Our target is a MobA-like NTP transferase domain-containing protein from the Patescibacteria group. The site we care about is built mostly from loops and helices, and it mixes hydrophobic side chains with charged ones.

Here is the target's sequence: MNLASFPRIGVVILAAGKGTRMQSAIPKVMHELGGKPLIDHLVSHVEAAHVCEKPVVVVAADSNAVQEYLGERVVYVVQEHQRGTGDAVRVTESALRGAADHVVVLYGDMPFLSAESIRKLTDTHTQERNTLTFMTATTPDFDDWRSVFYAFGRVVRGASQNVKRVVELKDATETEKTIREVCTCYFCFDAEWLWSHLRLLSNSNAQGEYYLVDLVQMAIDEGERVGTVDVPLQEAVGINSKQDFDAVFHSLEVHYED

And here is the starting binder, a nanobody of 124 residues: QVQLVESGGGLVQPGGSLRLSCAASGFPFKVYSMNWVRQPPGKGLEWVSGILGDNPSATYADSVEGRFTIIRDNDKKMVYLQMTSLKTEDTAVYYCARELLYYRGGEFTSEWVEGQGTQVTVSS

A model of the two together, with the target as the first chain:
């Protein structure tokens, strides 16, 4: 009988994205919400979750803005070439393999994710002994500020409420497009499964990129344990473009206070 | 099935006005930005104007600002382009276009769908 030990959790924050739809020269994650950069909101929530000593932040090679702002609060890893979210996680292997039992992946452009939801993700992953656990959110509709979720992958469940697949909007049937439960693409992985399966990702898609979300179907197809945690819809909001930022921010202030 | 059907093109004299219409079906219209793009004779596509869904903020190419107005009616699933002070260089096939967005974590990816187009000819 093995003695129980606490899993070591590594938190990876992806912050190397170009943010082309923001129409700005500064990194997307450095745009401010309420007087603070988007990345600072998320890092603060990670700090408050108390799941790791320091998160690992994946940054682009062509800017030091994130490093200059965050200083010693985090560990930095440089992604030399932006080849997708799977590639961004892959570059953290040397820092985390053997040091973490579970790997959490978050995005620096989603400032509303709470410490409570981060803890729920890691606790559920550990307690259920999942290979992969991801956050879901359920929208009541795709109106107003919630229209941003129409672009999200739909969680298709079987009769036992198990996840059968996450279907992208372009591949979804008309019935599947009405599904209100969406994948936020926040993950917790068993670390060794993650490192071995990142090598299996394909870039045979229109963008030529390696997408971390493709690991969900891979785990399902292998018969691995895949779990979900539901999070408040407001926590799943990402910031994507300057015009969308202004509209979404105003709408969230009105609805969040309700 | 996504459909975008443009109409209202025609022949008009310089300085004249014309209103293009786009009827949309087969998707939740109000969640998508709608755009007009045009193809002048012998040239590539150029973006003309765009309008957001539930927050109808409109944007324009420099060459048409002040002369063209984009309008949407979410109830009727219609987009319009009101063109005034038309110039001969406005001669083109005009297409109504929808940006299709996908989220795969971290960043949105976009693809475009356009209709069949409507010819606008500005000449004396």
């Amino acid at each position: 009988m093995n003695l129980a030990s606490f899993p070591r959790i590594g938190v990876v924050i992806l912050a190397a994205g170009k943010g082309t739809r923001m129409q700005s020269a500064i990194p997307k994650v450095m745009h401010e919400l309420g007087g603070k950069p988007l990345i600072d909101h998320l890092v603060s929530h990670v700090e408050a979750a108390h799941v790791c000593e320091k998160p690992v932040v994946v940054v682009a090679a062509d800017s030091n803005a994130v490093q200059e702002y965050l200083g010693e609060r985090v560990v930095y890893v440089v992604q030399e070439h932006q080849r997708g979210t799977g590639d961004a996680v892959r570059v953290t292997e040397s820092a985390l393999r053997g040091a973490a039992d579970h790997v959490v992946v978050l995005y620096g452009d989603m400032p509303f994710l709470s410490a409570e939801s981060i803890r729920k993700l890691t606790d559920t992953h550990t307690q259920e002994r999942n290979t992969l656990t991801f956050m879901t959110a359920t929208t009541p509709d795709f109106d107003d500020w919630r229209s941003v979720f129409y672009a999200f992958g739909r969680v298709v469940r079987g009769a036992s409420q198990n996840v059968k697949r996450v279907v992208e909007l372009k591949d979804a049937t008309e019935t599947e497009k009405t599904i209100r439960e969406v994948c936020t693409c926040y993950f917790c992985f068993d670390a060794e499964w993650l490192w071995s399966h990142l090598r299996l990702l394909s870039n045979s898609n229109a963008q030529g990129e390696y997408y971390l979300v493709d690991l969900v179907q891979m785990a399902i197809d292998e018969g691995e344990r895949v779990g979900t945690v539901d999070v408040p819809l407001q926590e799943a909001v990402g910031i994507n473009s300057k015009q969308d930022f202004d509209a979404v921010f105003h709408s969230l202030e009105v609805h969040y206070e309700d | 099935q996504v459909q975008l059907v443009e109409s209202g093109g025609g022949l008009v004299q310089p300085g004249g006005s014309l209103r293009l219409s786009c009827a949309a079906s087969g998707f939740p219209f109000k969640v998508y930005s709608m755009n007009w793009v045009r193809q002048p004779p012998g040239k590539g596509l150029e973006w003309v104007s765009g309008i957001l869904g539930d927050n109808p903020s409109a944007t324009y190419a420099d060459s048409v600002e002040g002369r063209f107005t984009i309008i949407r009616d979410n109830d009727k699933k219609m987009v319009y382009l009101q063109m005034t002070s038309l110039k001969t260089e406005d001669t083109a096939v005009y297409y109504c276009a929808r940006e299709l967005l996908y989220y795969r974590g971290g960043e949105f990816t976009s693809e475009w769908v356009e209709g069949q187009g409507t010819q606008v000819t500005v000449s004396s």

Every structure and binding effect you will meet is predicted by a model, and none comes from an experiment. Numbering runs straight along each chain, with no antibody scheme.

At the start, the binder's long CDR3 loop makes most of the contacts. Its Y103 lies against the target's M110, A151, F152 and C185, while its E99 and R104 form salt bridges with the target's R21 and E168. CDR1 rests on the target's Y150, and CDR2 reaches the target's D144 and Q243. Each candidate is made from the best design so far and compared with it.

We begin with Y32->F/Y103->F, which is expected to be a weaker binder. The binder's Y32 had leaned on the target's Y150, and its Y103 had both packed against the target and formed a backbone hydrogen bond with A151. With both hydroxyls removed, no reliable pose emerges, and we cannot divide the blame between them.

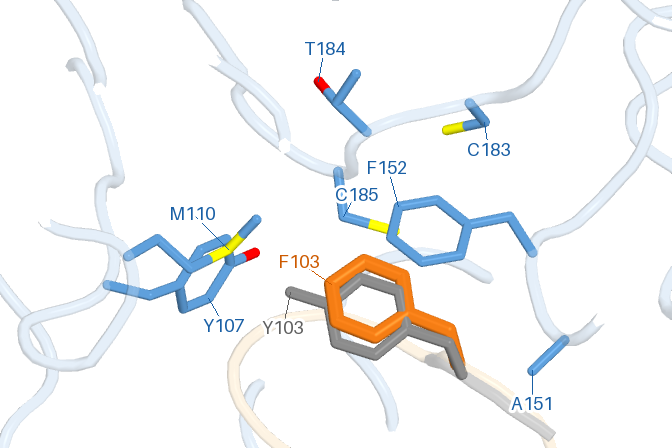
Binder mutation Y103->F, with the old side chain in gray, the new one in orange, and target residues including M110, F152 and C185 in blue. Dashes in these pictures mark polar contacts in a single prediction; only those that persist from model to model count as bonds in the text.

Next comes D54->S/Y103->F, and we again expect a weaker binder. The binder's D54 had touched the target's D144 and hydrogen-bonded to its backbone, but the new complex is too uncertain to read. Suspicion falls on the shared Y103->F, though neither candidate isolates it.

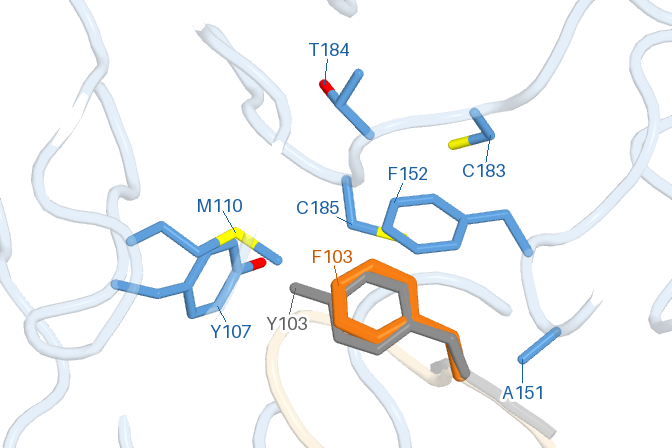
Binder mutation Y103->F near the target's A151, F152, T184 and C185.

With N55->S, predicted binding stays about the same. The binder's N55 only grazes the target's A247, and serine keeps no lasting contact, so there seems to be little to lose. We keep the starting design.

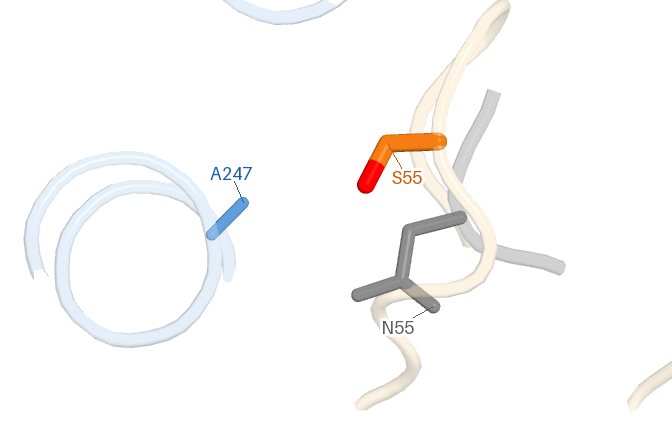
Binder mutation N55->S beside the target's A247.

Now take G105->L, which is expected to make a weaker binder. This CDR3 glycine just brushes the target's T85, Y107 and C185, and the leucine version cannot be placed with confidence. Perhaps a side chain has no room here, or the loop needs the backbone freedom of glycine.

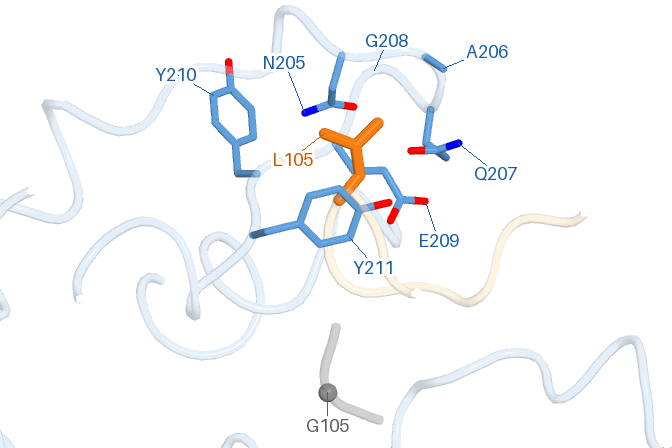
Binder mutation G105->L laid onto the earlier design's pose, with target residues N205 through Y211.

For S110->F, the expectation is also a weaker binder. The binder's S110 has no persistent partner on the target, and the candidate has no dependable pose, so the contacts do not explain the loss.

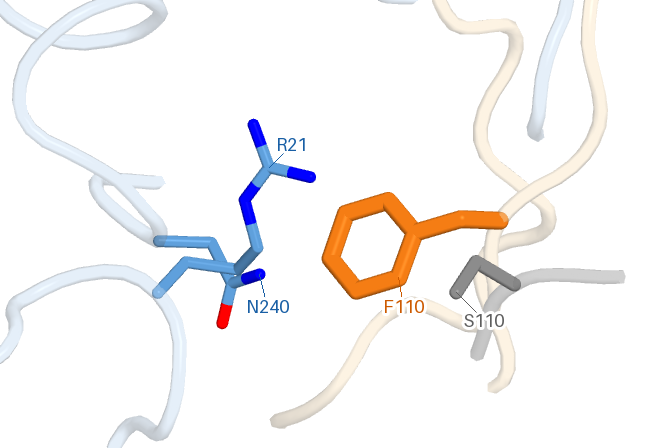
Binder mutation S110->F with the target's R21 and N240.

The pair L100->I/S110->M is likewise expected to give a weaker binder. The binder's L100 had only skimmed the target's L169, and after the mutations the binding geometry is unclear. Branching near the backbone at 100, or bulk at 110, might disturb the shape of CDR3.

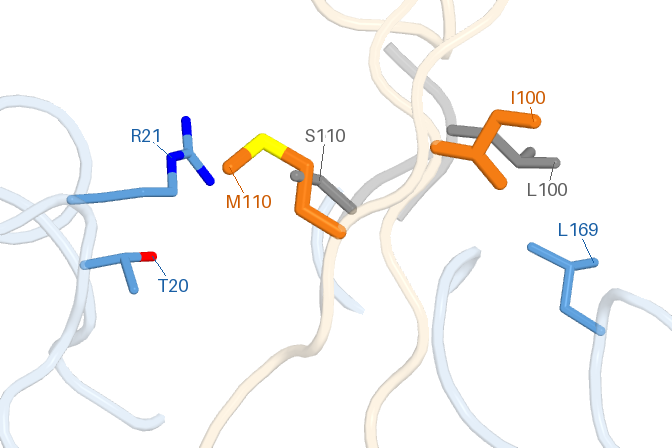
Binder mutations L100->I/S110->M with the target's T20, R21 and L169.

Over in CDR2, L52->R leaves us with a binder of similar expected strength. Leucine rests against the target's Q243, and arginine keeps that contact while adding a salt bridge to the target's D244. Why no gain? Pairing charges means stripping water from them, which may cancel the benefit. Leucine stays.

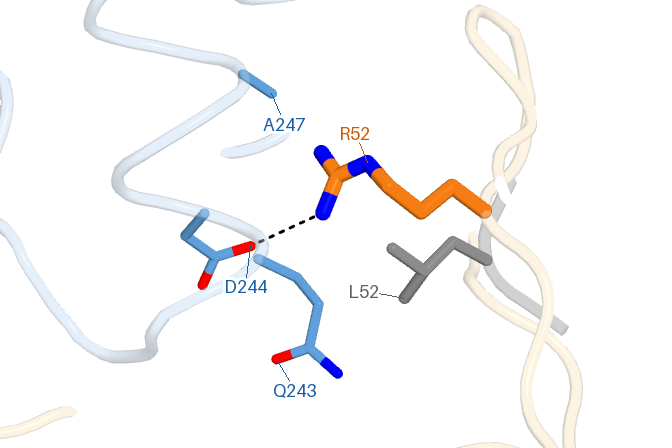
Binder mutation L52->R near the target's Q243, D244 and A247.

L52->Y/Y103->R is expected to bind about equally well, and we do not carry it forward. The pose shifts, and position 52 trades the target's Q243 for V148 and A247. The binder's R103 still lies against the target's M110 and F152, but now hydrogen-bonds to the backbone of T184 in place of A151. Elsewhere, the binder's G105 gains a hydrogen bond to the target's T85, while its R104 loses one to Q207. These and other exchanges appear to balance.

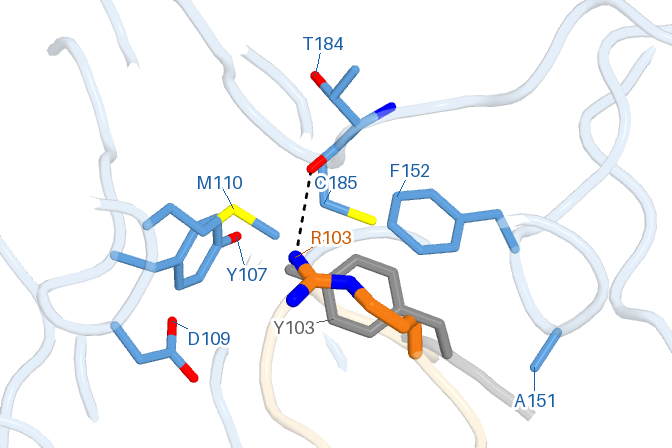
Binder mutation Y103->R among target residues including M110, F152 and T184.

Y32->M/L52->Q also makes little difference to predicted binding, and is set aside. Methionine takes over tyrosine's contact with the target's Y150, while glutamine hardly reaches the target's Q243. The binder's Y103 picks up a hydrogen bond to the target's T184 backbone, and its R104 gives up the one to Q207, plausibly another even trade.

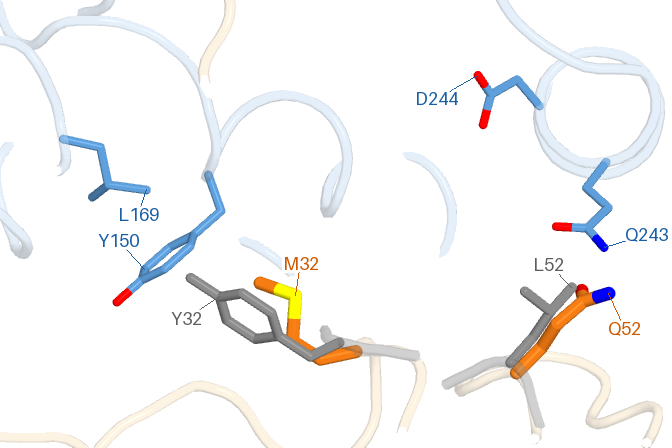
Binder mutations Y32->M/L52->Q with the target's Y150, L169, Q243 and D244.

What about E99->T? We expect a weaker binder. The glutamate had formed a salt bridge with the target's R21, and the threonine version yields no trustworthy pose. Threonine is short and uncharged, so losing that pairing is the likely cause.

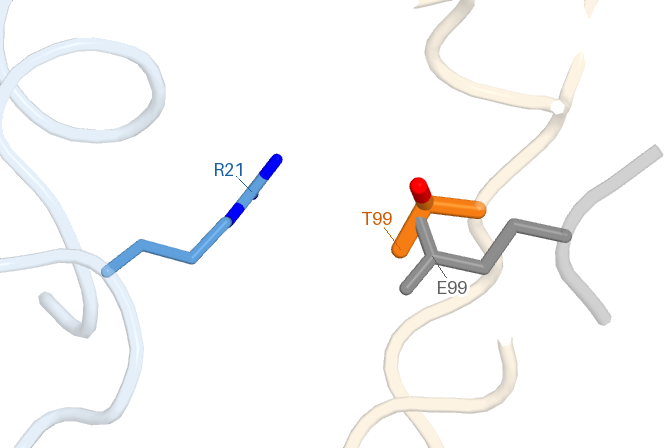
Binder mutation E99->T beside the target's R21.

Now consider G53->W, which is expected to be a far stronger binder. Glycine makes no steady contact here, whereas tryptophan lies against the target's D144, W145 and A247. The binder's T59 also meets the target's Q243, although its P28 lets go of Y150. The natural inference is that the broad ring covers surface that glycine left unused. This becomes the best design so far.

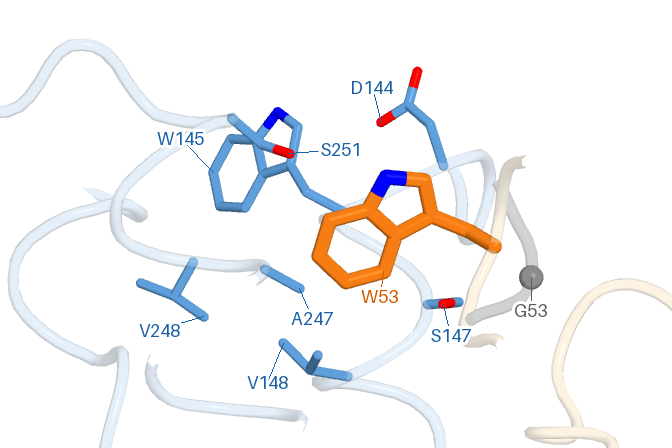
Binder mutation G53->W, with the old binder laid onto the new pose, near target residues including D144, W145 and A247.

On that background, S33->I/T109->E is expected to be a stronger binder. The binder's E109 keeps threonine's contact with the target's Q207 and adds a hydrogen bond to Y211, despite sitting near the target's like-charged E209. Position 33 has no stable contact before or after, and the binder's W53 slips off the target's A247. Glutamate's longer reach may explain the gain, but isoleucine could contribute from within the nanobody. We carry both forward.

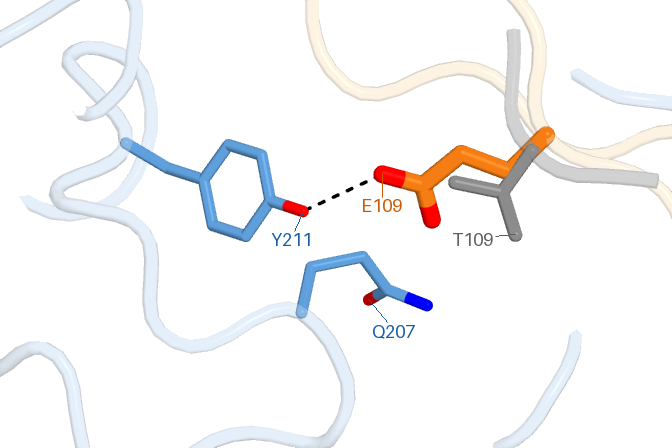
Binder mutation T109->E with the target's Q207 and Y211.

From W53->E/L101->I, we expect a far weaker binder. The binder's W53 had been covering the target's D144, W145 and V248, while its L101 made only glancing contact with R21, A151 and L169. No convincing pose remains. Replacing a large ring with a negative charge near an aspartate is the likelier culprit, though the two mutations are not separated.

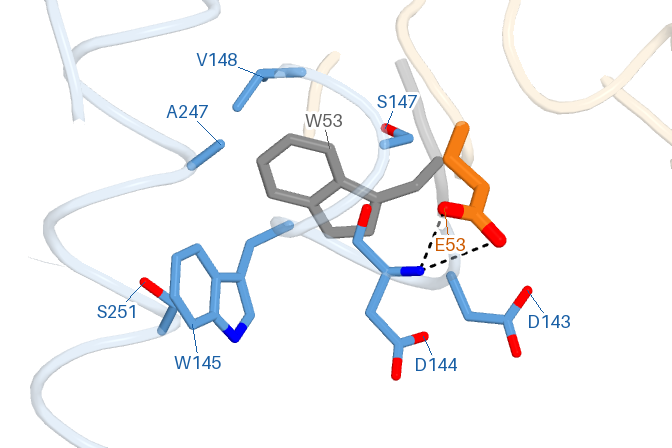
Binder mutation W53->E among target residues including D143, D144 and W145.

Back in CDR3, F108->Q gives what is expected to be a weaker binder. Phenylalanine touches the target's A151, F152 and N240. Glutamine keeps only N240, to which it hydrogen-bonds, and the binder's Y103 also loses its packing against A151. The new polar bond apparently cannot pay for the lost hydrophobic contact.

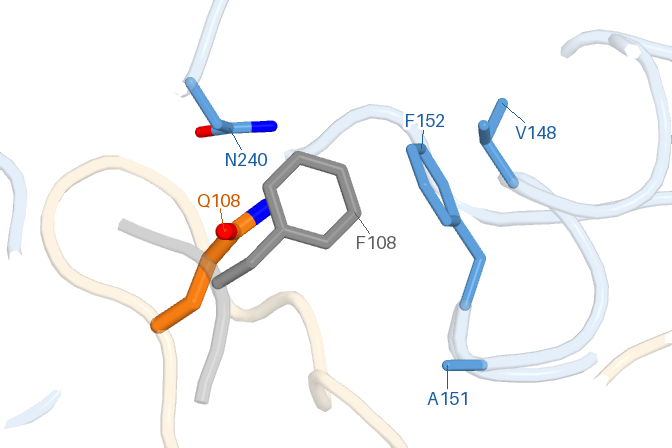
Binder mutation F108->Q with the target's V148, A151, F152 and N240.

Here is Y103->F on its own, and the prediction is a weaker binder. Phenylalanine retains the packing on the target's M110, A151, F152 and C185, keeps the backbone hydrogen bond, and even adds contact with T184, so the contacts offer no clear explanation. Since both tyrosine and arginine hydrogen-bond to the target's T184 backbone in earlier candidates, a polar tip may be useful here.

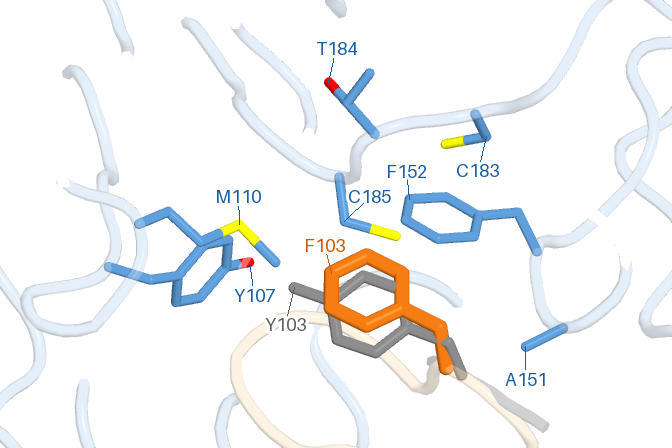
Binder mutation Y103->F with target residues including Y107, M110, F152 and T184.

Y32->M, taken alone, is expected to be a stronger binder, and we keep it. In this background, neither side chain holds a steady contact with the target. Yet the binder's V31 now meets the target's S147, its W53 regains A247, and its E107 reaches G17. The effect looks indirect, perhaps through how the loops settle. Recall that this mutation brought no gain when paired with L52->Q in the starting design, so its value seems to depend on context.

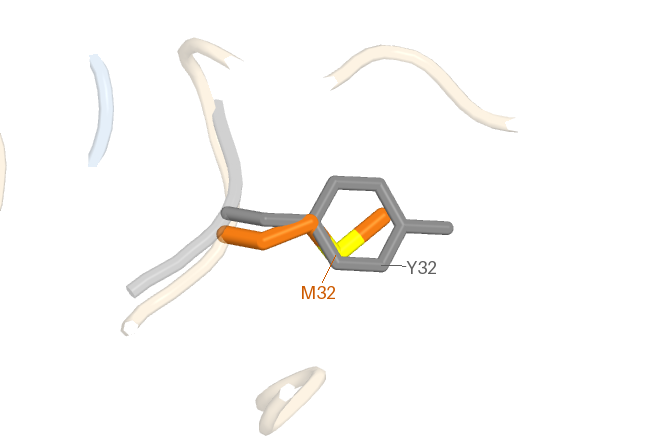
Binder mutation Y32->M, with no target residue close enough to be drawn.

That makes Y32->M/S33->I/G53->W/T109->E the best design overall, and it is expected to be a far stronger binder than the start, with a confidently predicted interface.

Its sequence is: QVQLVESGGGLVQPGGSLRLSCAASGFPFKVMIMNWVRQPPGKGLEWVSGILWDNPSATYADSVEGRFTIIRDNDKKMVYLQMTSLKTEDTAVYYCARELLYYRGGEFESEWVEGQGTQVTVSS

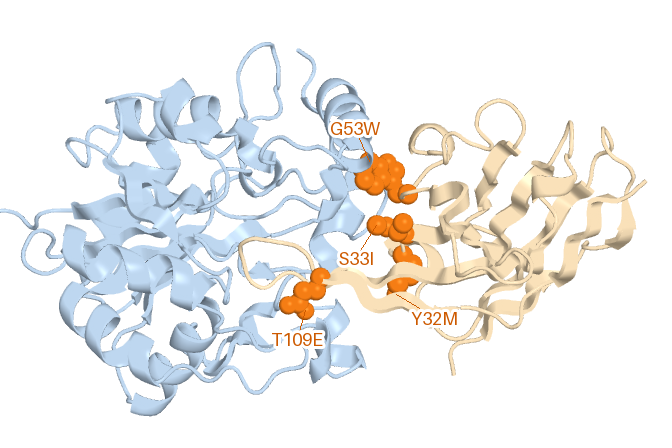
The whole final complex, with the target in pale blue, the binder in pale orange, and side chains that differ from the start as orange spheres.

So what does this target want from a binder? The predictions favor a large aromatic side chain at binder position 53, where tryptophan spreads across the target's D144, W145, V148, A247 and V248. They also favor aromatic rings against the target's A151 and F152, namely phenylalanine at binder position 108 and tyrosine, hydroxyl included, at 103.

Around those rings, they favor glutamate at 99 to pair with the target's R21. Glutamate at 109, reaching the target's Y211, is favored together with isoleucine at 33, and methionine at 32 helps in that setting without a steady contact of its own. The binder's K30 and R104 supply salt bridges to the target's D143 and E168, although no candidate tests them.

As for what to avoid, the predictions go against shortening and neutralizing the binder's E99, trading F108 for a polar amide, or removing the hydroxyl from Y103. They also disfavor bulk at 105 and 110, and probably an acid at 53. And an extra salt bridge or hydrogen bond, as at positions 52 and 108, is not by itself enough to improve predicted binding.